# Nanobody mutations against a bacterial response regulator

The target is a bacterial response regulator, possibly a single domain of it.

Target sequence: MKPKVLYVEDNKANLDLVKAIFRRRPELELISATDATVGIEMAQDQLPSLILMDINLPGMNGMDAFQRLREIQETQDIPVIALSANAMRSDIQACLDMGFAAYITKPIQIKEFLDKLDSILKP

Starting nanobody, numbered sequentially along the chain: QVQLVQSGGGLVQAGGSLRLSCAASVRLFALRRMGWYRQAPGKQRELVADIGNGGSTNYADSGKGRFTISRDNAKNTVYLQMNRLKPEDTAVYYCHATWGVYGIQEAWGQGTQVTVSS

The two are predicted to dock like this:
């Protein structure tokens, strides 16, 4: 059974791009949610090995979703990669200090994305 | 490969304290859980304590109330503080970590002897 990666993202263009990138990793199953609440439910139900979390989600933002995942026994240990357009170095570091496994800045660049993904998959 | 380098251990009198350290070659937030097992002669290796990615701790009954697991994320290091040590705590202590998306992977440290004399 393929390991699952959950991508929580409301923007269709970003979803389509990441789906295309994942064609380079056919051994992984990409599952996706368009809002944080559905994303948290999917994480509990499907127990992905890794979560890609867009920080700027409408409604519950990705930082709040991250905190919620850490409060849930089944999901608290799943590594989470943050995705955000915010490229300020201090904001990236603060995010990493909160416990995100890695941080990917938008716009998504394929090499950076795969490098970060591989750093978690093949440490 | 995740590599785990242990330090600490040694000989201590009953009632004394030791602190074990284990440094990982990756950020701790990339791992699922990290912690300590021990193995006394003729016994099965058993969990002592671990700490998860989210910070949750788990302790075996044998050390509960006496042992504390903690981490320093900046140094990629996990610590086991062992207080009020008993001769029954004598064992080789192994650092252990789990990670991975392609199935659960694990790594073990080299082991360190803890000897508690009466």
């Amino acid at each position: 059974m393929k390991p699952k990666v959950l991508y929580v993202e409301d923007n269709k263009a970003n979803l389509d791009l990441v789906k295309a990138i994942f064609r380079r990793r056919p051994e992984l199953e990409l599952i996706s949610a368009t809002d944080a609440t559905v994303g948290i439910e999917m994480a509990q139900d499907q127990l992905p090995s890794l979560i890609l979390m867009d920080i700027n989600l409408p409604g519950m933002n990705g930082m709040d979703a991250f905190q919620r995942l850490r409060e849930i026994q089944e999901t608290q240990d799943i590594p989470v990669i943050a995705l955000s357009a915010n490229a300020m170095r201090s904001d990236i570091q603060a995010c990493l200090d909160m416990g995100f496994a890695a941080y990917i800045t938008k716009p998504i660049q394929i090499k950076e994305f795969l490098d970060k993904l591989d750093s978690i998959l093949k440490p | 490969q995740v590599q785990l380098v242990q330090s600490g251990g040694g000989l201590v009198q009953a009632g004394g304290s030791l602190r074990l350290s284990c440094a990982a070659s990756v950020r701790l937030f990339a791992l699922r859980r990290m912690g300590w097992y021990r193995q006394a002669p003729g016994k099965q290796r058993e969990l002592v304590a671990d700490i998860g990615n989210g910070g949750s701790t788990n302790y075996a009954d044998s050390g509960k109330g006496r042992f504390t697991i903690s981490r320093d994320n900046a140094k990629n290091t996990v610590y086991l503080q062992m207080n009020r040590l008993k001769p029954e705590d004598t064992a080789v202590y192994y650092c252990h970590a789990t990670w991975g998306v392609y199935g659960i992977q694990e790594a073990w440290g080299q082991g360190t002897q803890v000897t508690v004399s009466s």

All structures and binding outcomes here are computed predictions, not measurements.

## Design 1

Q: The binder's G54, in CDR2, forms a backbone-to-backbone hydrogen bond with target Q76. What does G54D do?

A: It is expected to hurt, and no reliable pose emerges. Aspartate may restrict the backbone or repel the target's nearby D77.

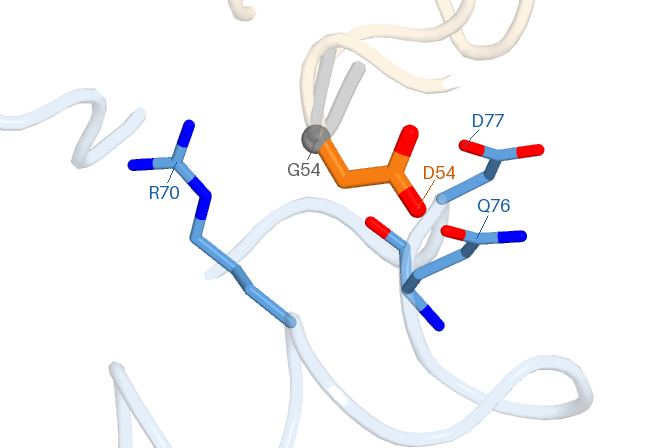
G54D overlaid on the parent pose near Q76 and D77, with the old residue gray, the new one orange and target residues blue. Throughout, dashed lines are the polar contacts of just the one model drawn; a bond that most other predictions lack is treated as absent in the text.

## Design 2

Q: In CDR3, Y102 lies against target P3, E27, L28 and K122 and hydrogen-bonds to E27. How does Y102F fare?

A: The model finds it less likely to bind and cannot place it confidently. Phenylalanine lacks the hydroxyl, so the bond to E27 probably matters.

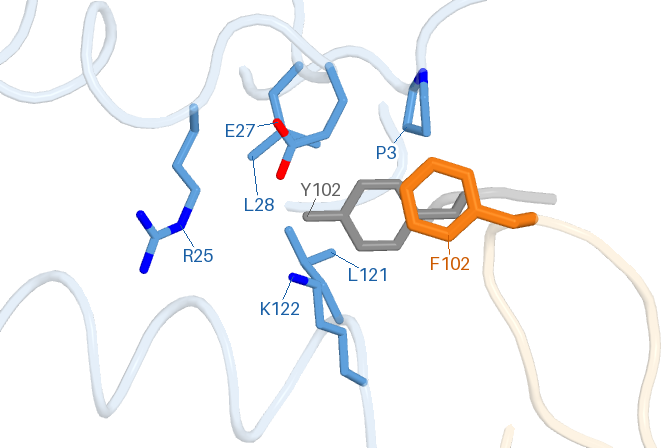
Y102F with target P3, E27, L28 and K122.

## Design 3

Q: S56, in CDR2, only grazes target Q76 and D77. What happens with S56D?

A: The mutation is predicted to be deleterious, leaving the pose uncertain. Negative charge near D77 is a plausible cause.

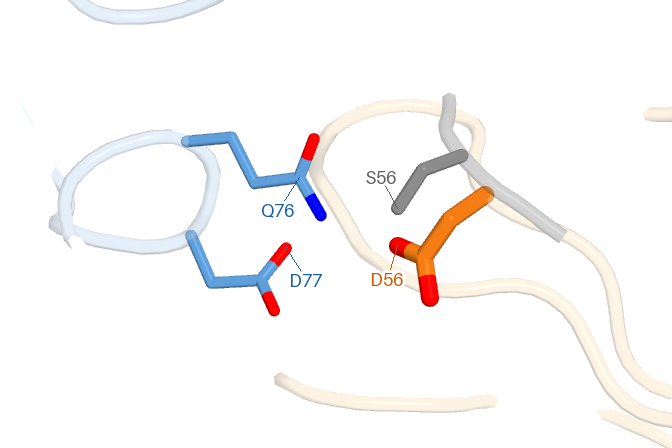
S56D beside target Q76 and D77.

## Design 4

Q: CDR1's R32 brushes target P48, S49, D77, I78 and P79. What is the effect of R32K?

A: Binding is expected to suffer, and no dependable complex results. Lysine keeps the charge, so arginine's reach or flat guanidinium group may count.

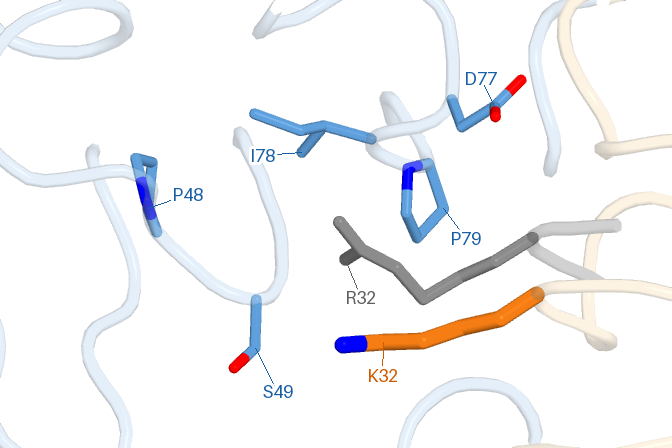
R32K with target S49, D77 and P79.

## Design 5

Q: A30, in CDR1, makes faint contact with target A101 and I120. How does A30W compare?

A: By the model, it is less likely to bind. Its placement is unresolved, perhaps because tryptophan is too bulky here.

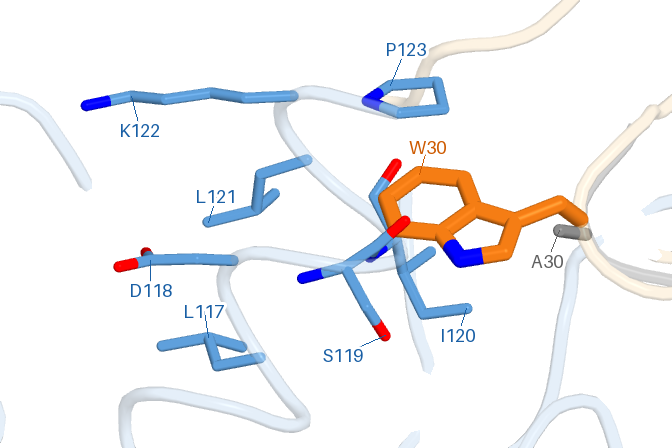
A30W overlaid on the parent pose near target I120 and P123.

## Design 6

Q: G100, in CDR3, has no consistent contact with the target. What does G100T do?

A: It is expected to help and joins the parent sequence. T100 rests against target S49, while binder V101 loses P3 and S49, and Y102 loses L28. The new contact, or a stiffer loop, may outweigh those losses.

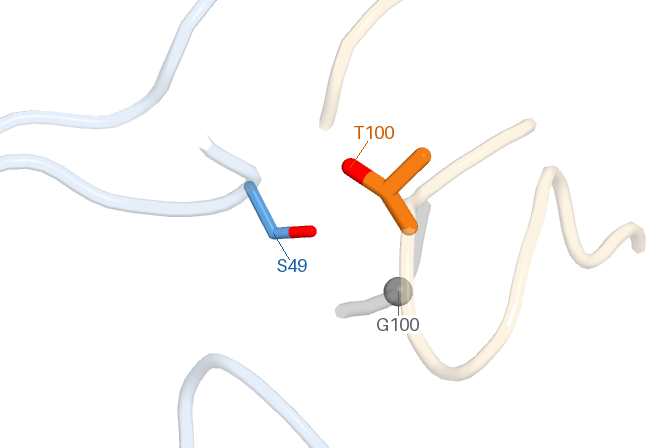
G100T beside target S49.

## Design 7

Q: R33, in CDR1, forms a salt bridge with target D77. What follows from R33Y?

A: The prediction is strongly deleterious, with no trustworthy pose. Neutral tyrosine cannot form the salt bridge, which likely anchors the binder.

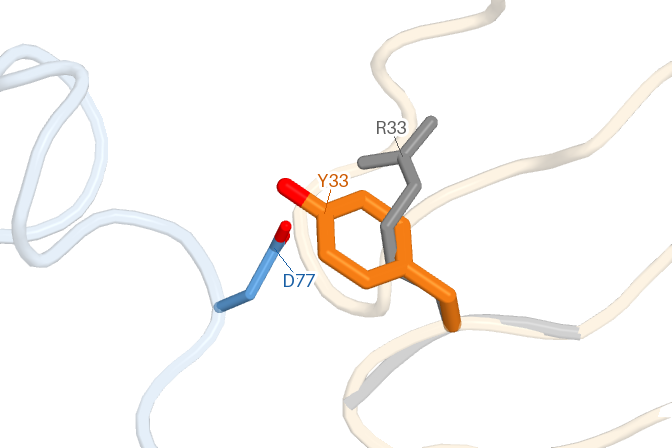
R33Y overlaid on the parent pose near target D77.

## Design 8

Q: CDR1's F29 lies against G99 in a target loop. How does F29I fare?

A: It is far less likely to bind, by the model, which settles on no pose. A flat ring probably covers glycine's exposed backbone better than branched isoleucine can.

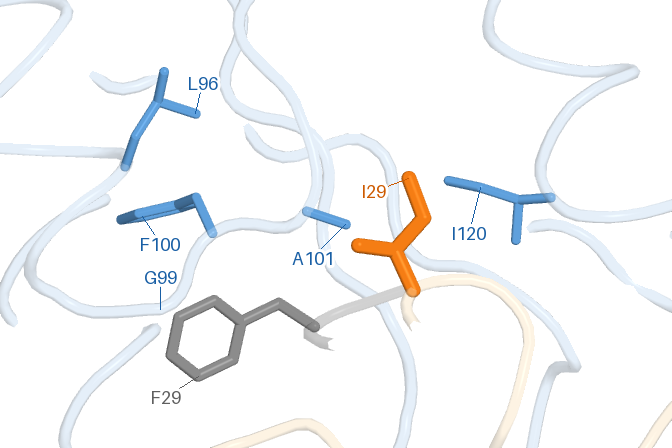
F29I with target L96, G99 and F100.

## Design 9

Q: In the current parent sequence, A30 skims target P79, A101 and I120. What does A30V do?

A: It is predicted to be highly beneficial and is carried forward. V30 nestles against target I120, in a helix, and P123, at the chain's end. Valine seems to fill a hydrophobic space too large for alanine and too small for tryptophan.

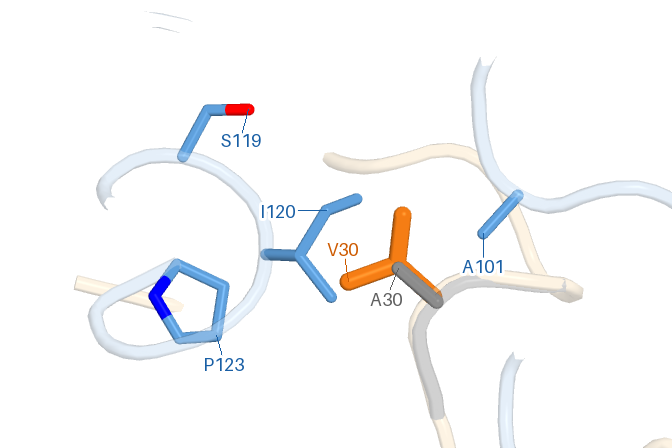
A30V with target A101, I120 and P123.

## Design 10

Q: V101, in CDR3, contacts L121 on a target helix. What is the effect of V101D?

A: The mutation is expected to hurt badly, and the binder's placement becomes uncertain. Burying a charge against leucine is probably costly.

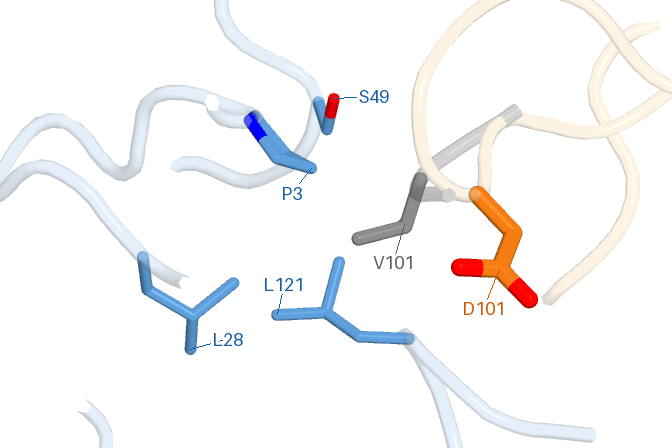
V101D near target P3 and L121.

## Design 11

Q: CDR1's R27 touches target L96 and hydrogen-bonds to the backbone of L96, F100 and A101. What happens with R27A?

A: Predicted binding suffers greatly. A27 makes no lasting contact, although binder F29 gains one with target A101. Arginine likely pins down backbone carbonyls that alanine can neither reach nor bond to.

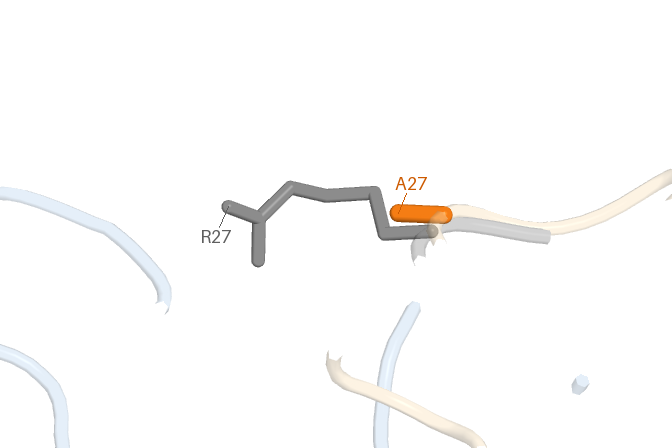
R27A, with the parent binder overlaid on the new pose and no target residue close enough to draw.

## Design 12

Q: N53, in CDR2, hydrogen-bonds to target R70, lies against D77 and bonds to D77 through its own backbone. How does N53H fare?

A: The model rates it much less likely to bind and offers no firm pose. Histidine is polar, but its ring may not reproduce the amide's fit.

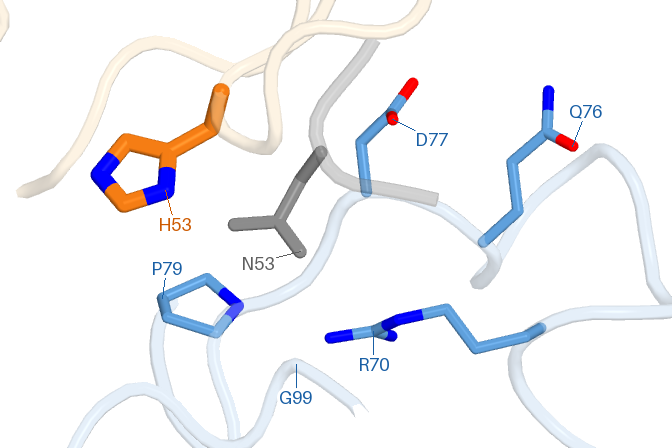
N53H with target R70, Q76 and D77.

## Design 13

Q: With N53 still linking target R70 and D77 in the parent sequence, what does N53F do?

A: It is predicted to be severely deleterious, with no credible pose. Phenylalanine adds bulk and cannot replace the hydrogen bond to R70, which may explain the result.

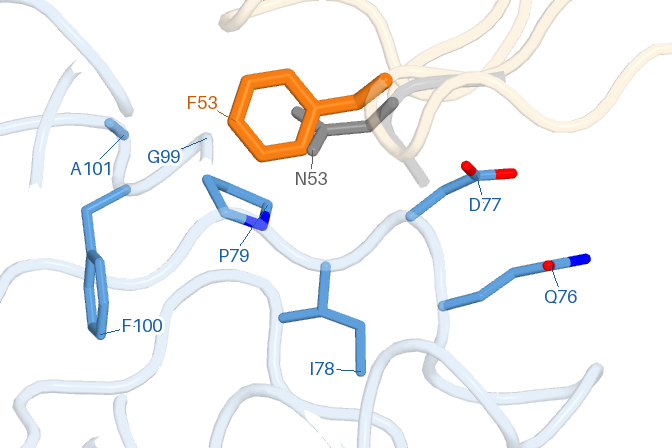
N53F near target D77, P79 and G99.

## Design 14

Q: The binder's R32 now rests against target D77. What is the effect of R32Q?

A: It is expected to hurt considerably. Q32 only brushes D77 and P79. Given the lysine result, this site seems to need both arginine's shape and its charge.

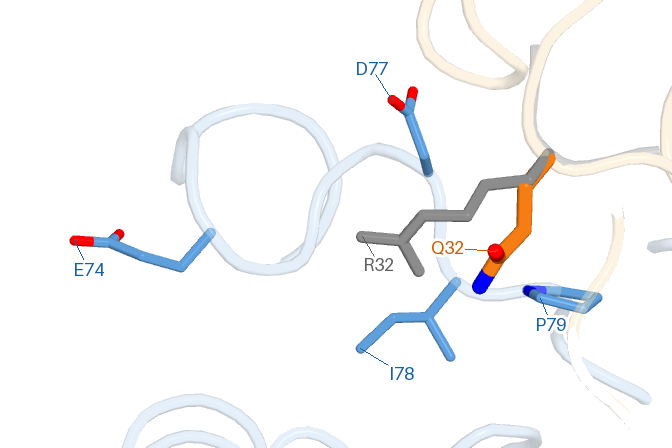
R32Q with target D77 and P79.

## Design 15

Q: The binder's V30 sits against target I120 and P123. How does V30W compare?

A: Binding becomes far less likely in the model, and the pose is unreliable. Tryptophan probably overfills the space that valine fits.

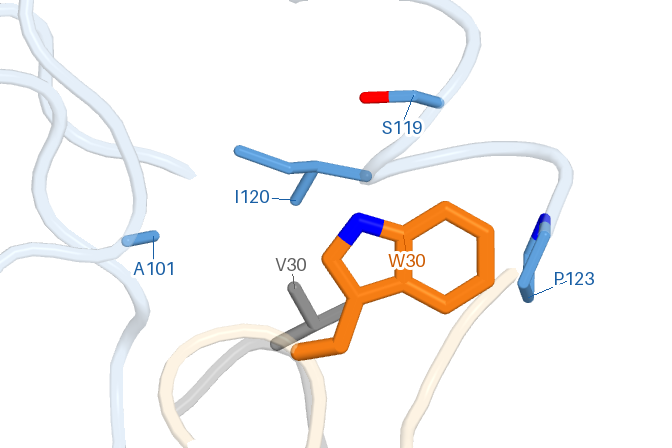
V30W with target I120 and P123.

## Design 16

Q: The binder's V101 touches target L121. What does V101Y do?

A: It is predicted to be beneficial and enters the parent sequence. Y101 contacts target P3, L121 and K122. Binder Y102 gains M1 and K2, and trades its packing against E27 for a hydrogen bond to that residue's backbone. The ring at 101 seems to span nonpolar surface between the target's two ends, though the changes at Y102 may contribute.

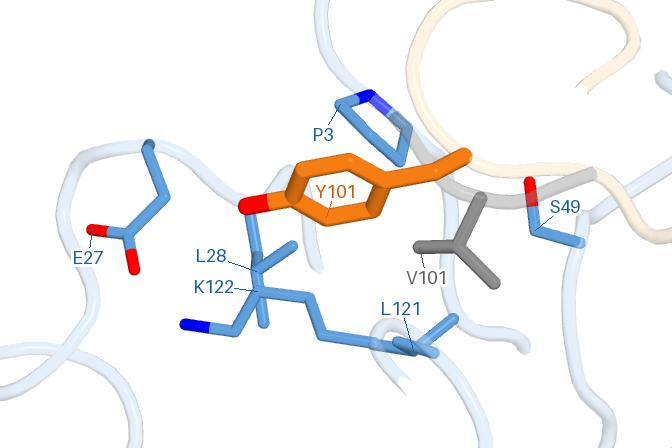
V101Y with target P3, L121 and K122.

## Design 17

Q: The binder's N53 bonds to target R70 and D77 and lies against D77. What happens with N53S?

A: It is expected to hurt substantially. S53 keeps the backbone bond to D77 and adds a bond to D77's backbone, but loses the R70 bond and the close packing. With histidine and phenylalanine also disfavored, asparagine's length and amide both appear important.

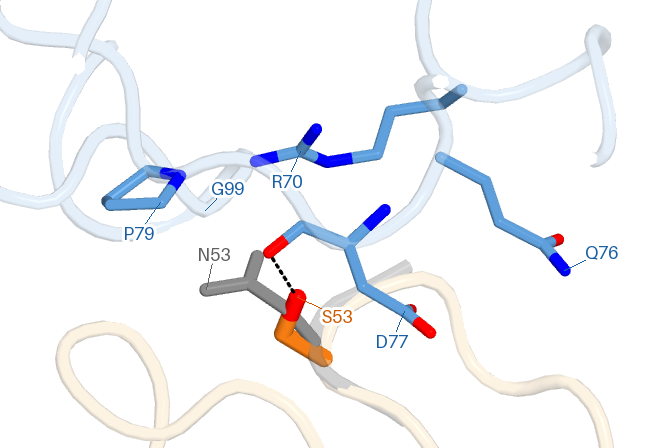
N53S with target R70 and D77.

## What the predictions favor

The best design combines A30V, G100T and V101Y. It has a confidently modelled interface and is predicted to be far more likely to bind than the starting nanobody.

Final sequence: QVQLVQSGGGLVQAGGSLRLSCAASVRLFVLRRMGWYRQAPGKQRELVADIGNGGSTNYADSGKGRFTISRDNAKNTVYLQMNRLKPEDTAVYYCHATWTYYGIQEAWGQGTQVTVSS

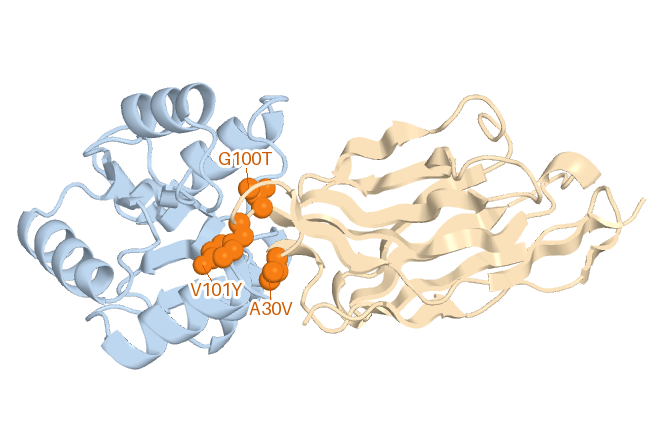
The final complex, with the target pale blue, the binder pale orange and the mutated side chains as orange spheres.

Around target R70, Q76 and D77, the predictions favor precise polar partners: R33 for the salt bridge, arginine at 32, asparagine at 53, and G54 and S56 for hydrogen bonds to Q76. Along target L96 to A101, they favor R27 for backbone hydrogen bonds and a flat ring at 29.

Near the target's chain ends, they favor well-fitted, uncharged side chains: valine at 30 against I120 and P123, threonine at 100 against S49, and tyrosines at 101 and 102 around P3. Binder V2 and W99 also contact P123, but neither is tested.

The predictions argue against aspartate at 54, 56 or 101, tryptophan at 30, rings or serine at 53, and removing the hydroxyl at 102. They also disfavor each replacement tried for R27, F29, R32 and R33, even the conservative R32K.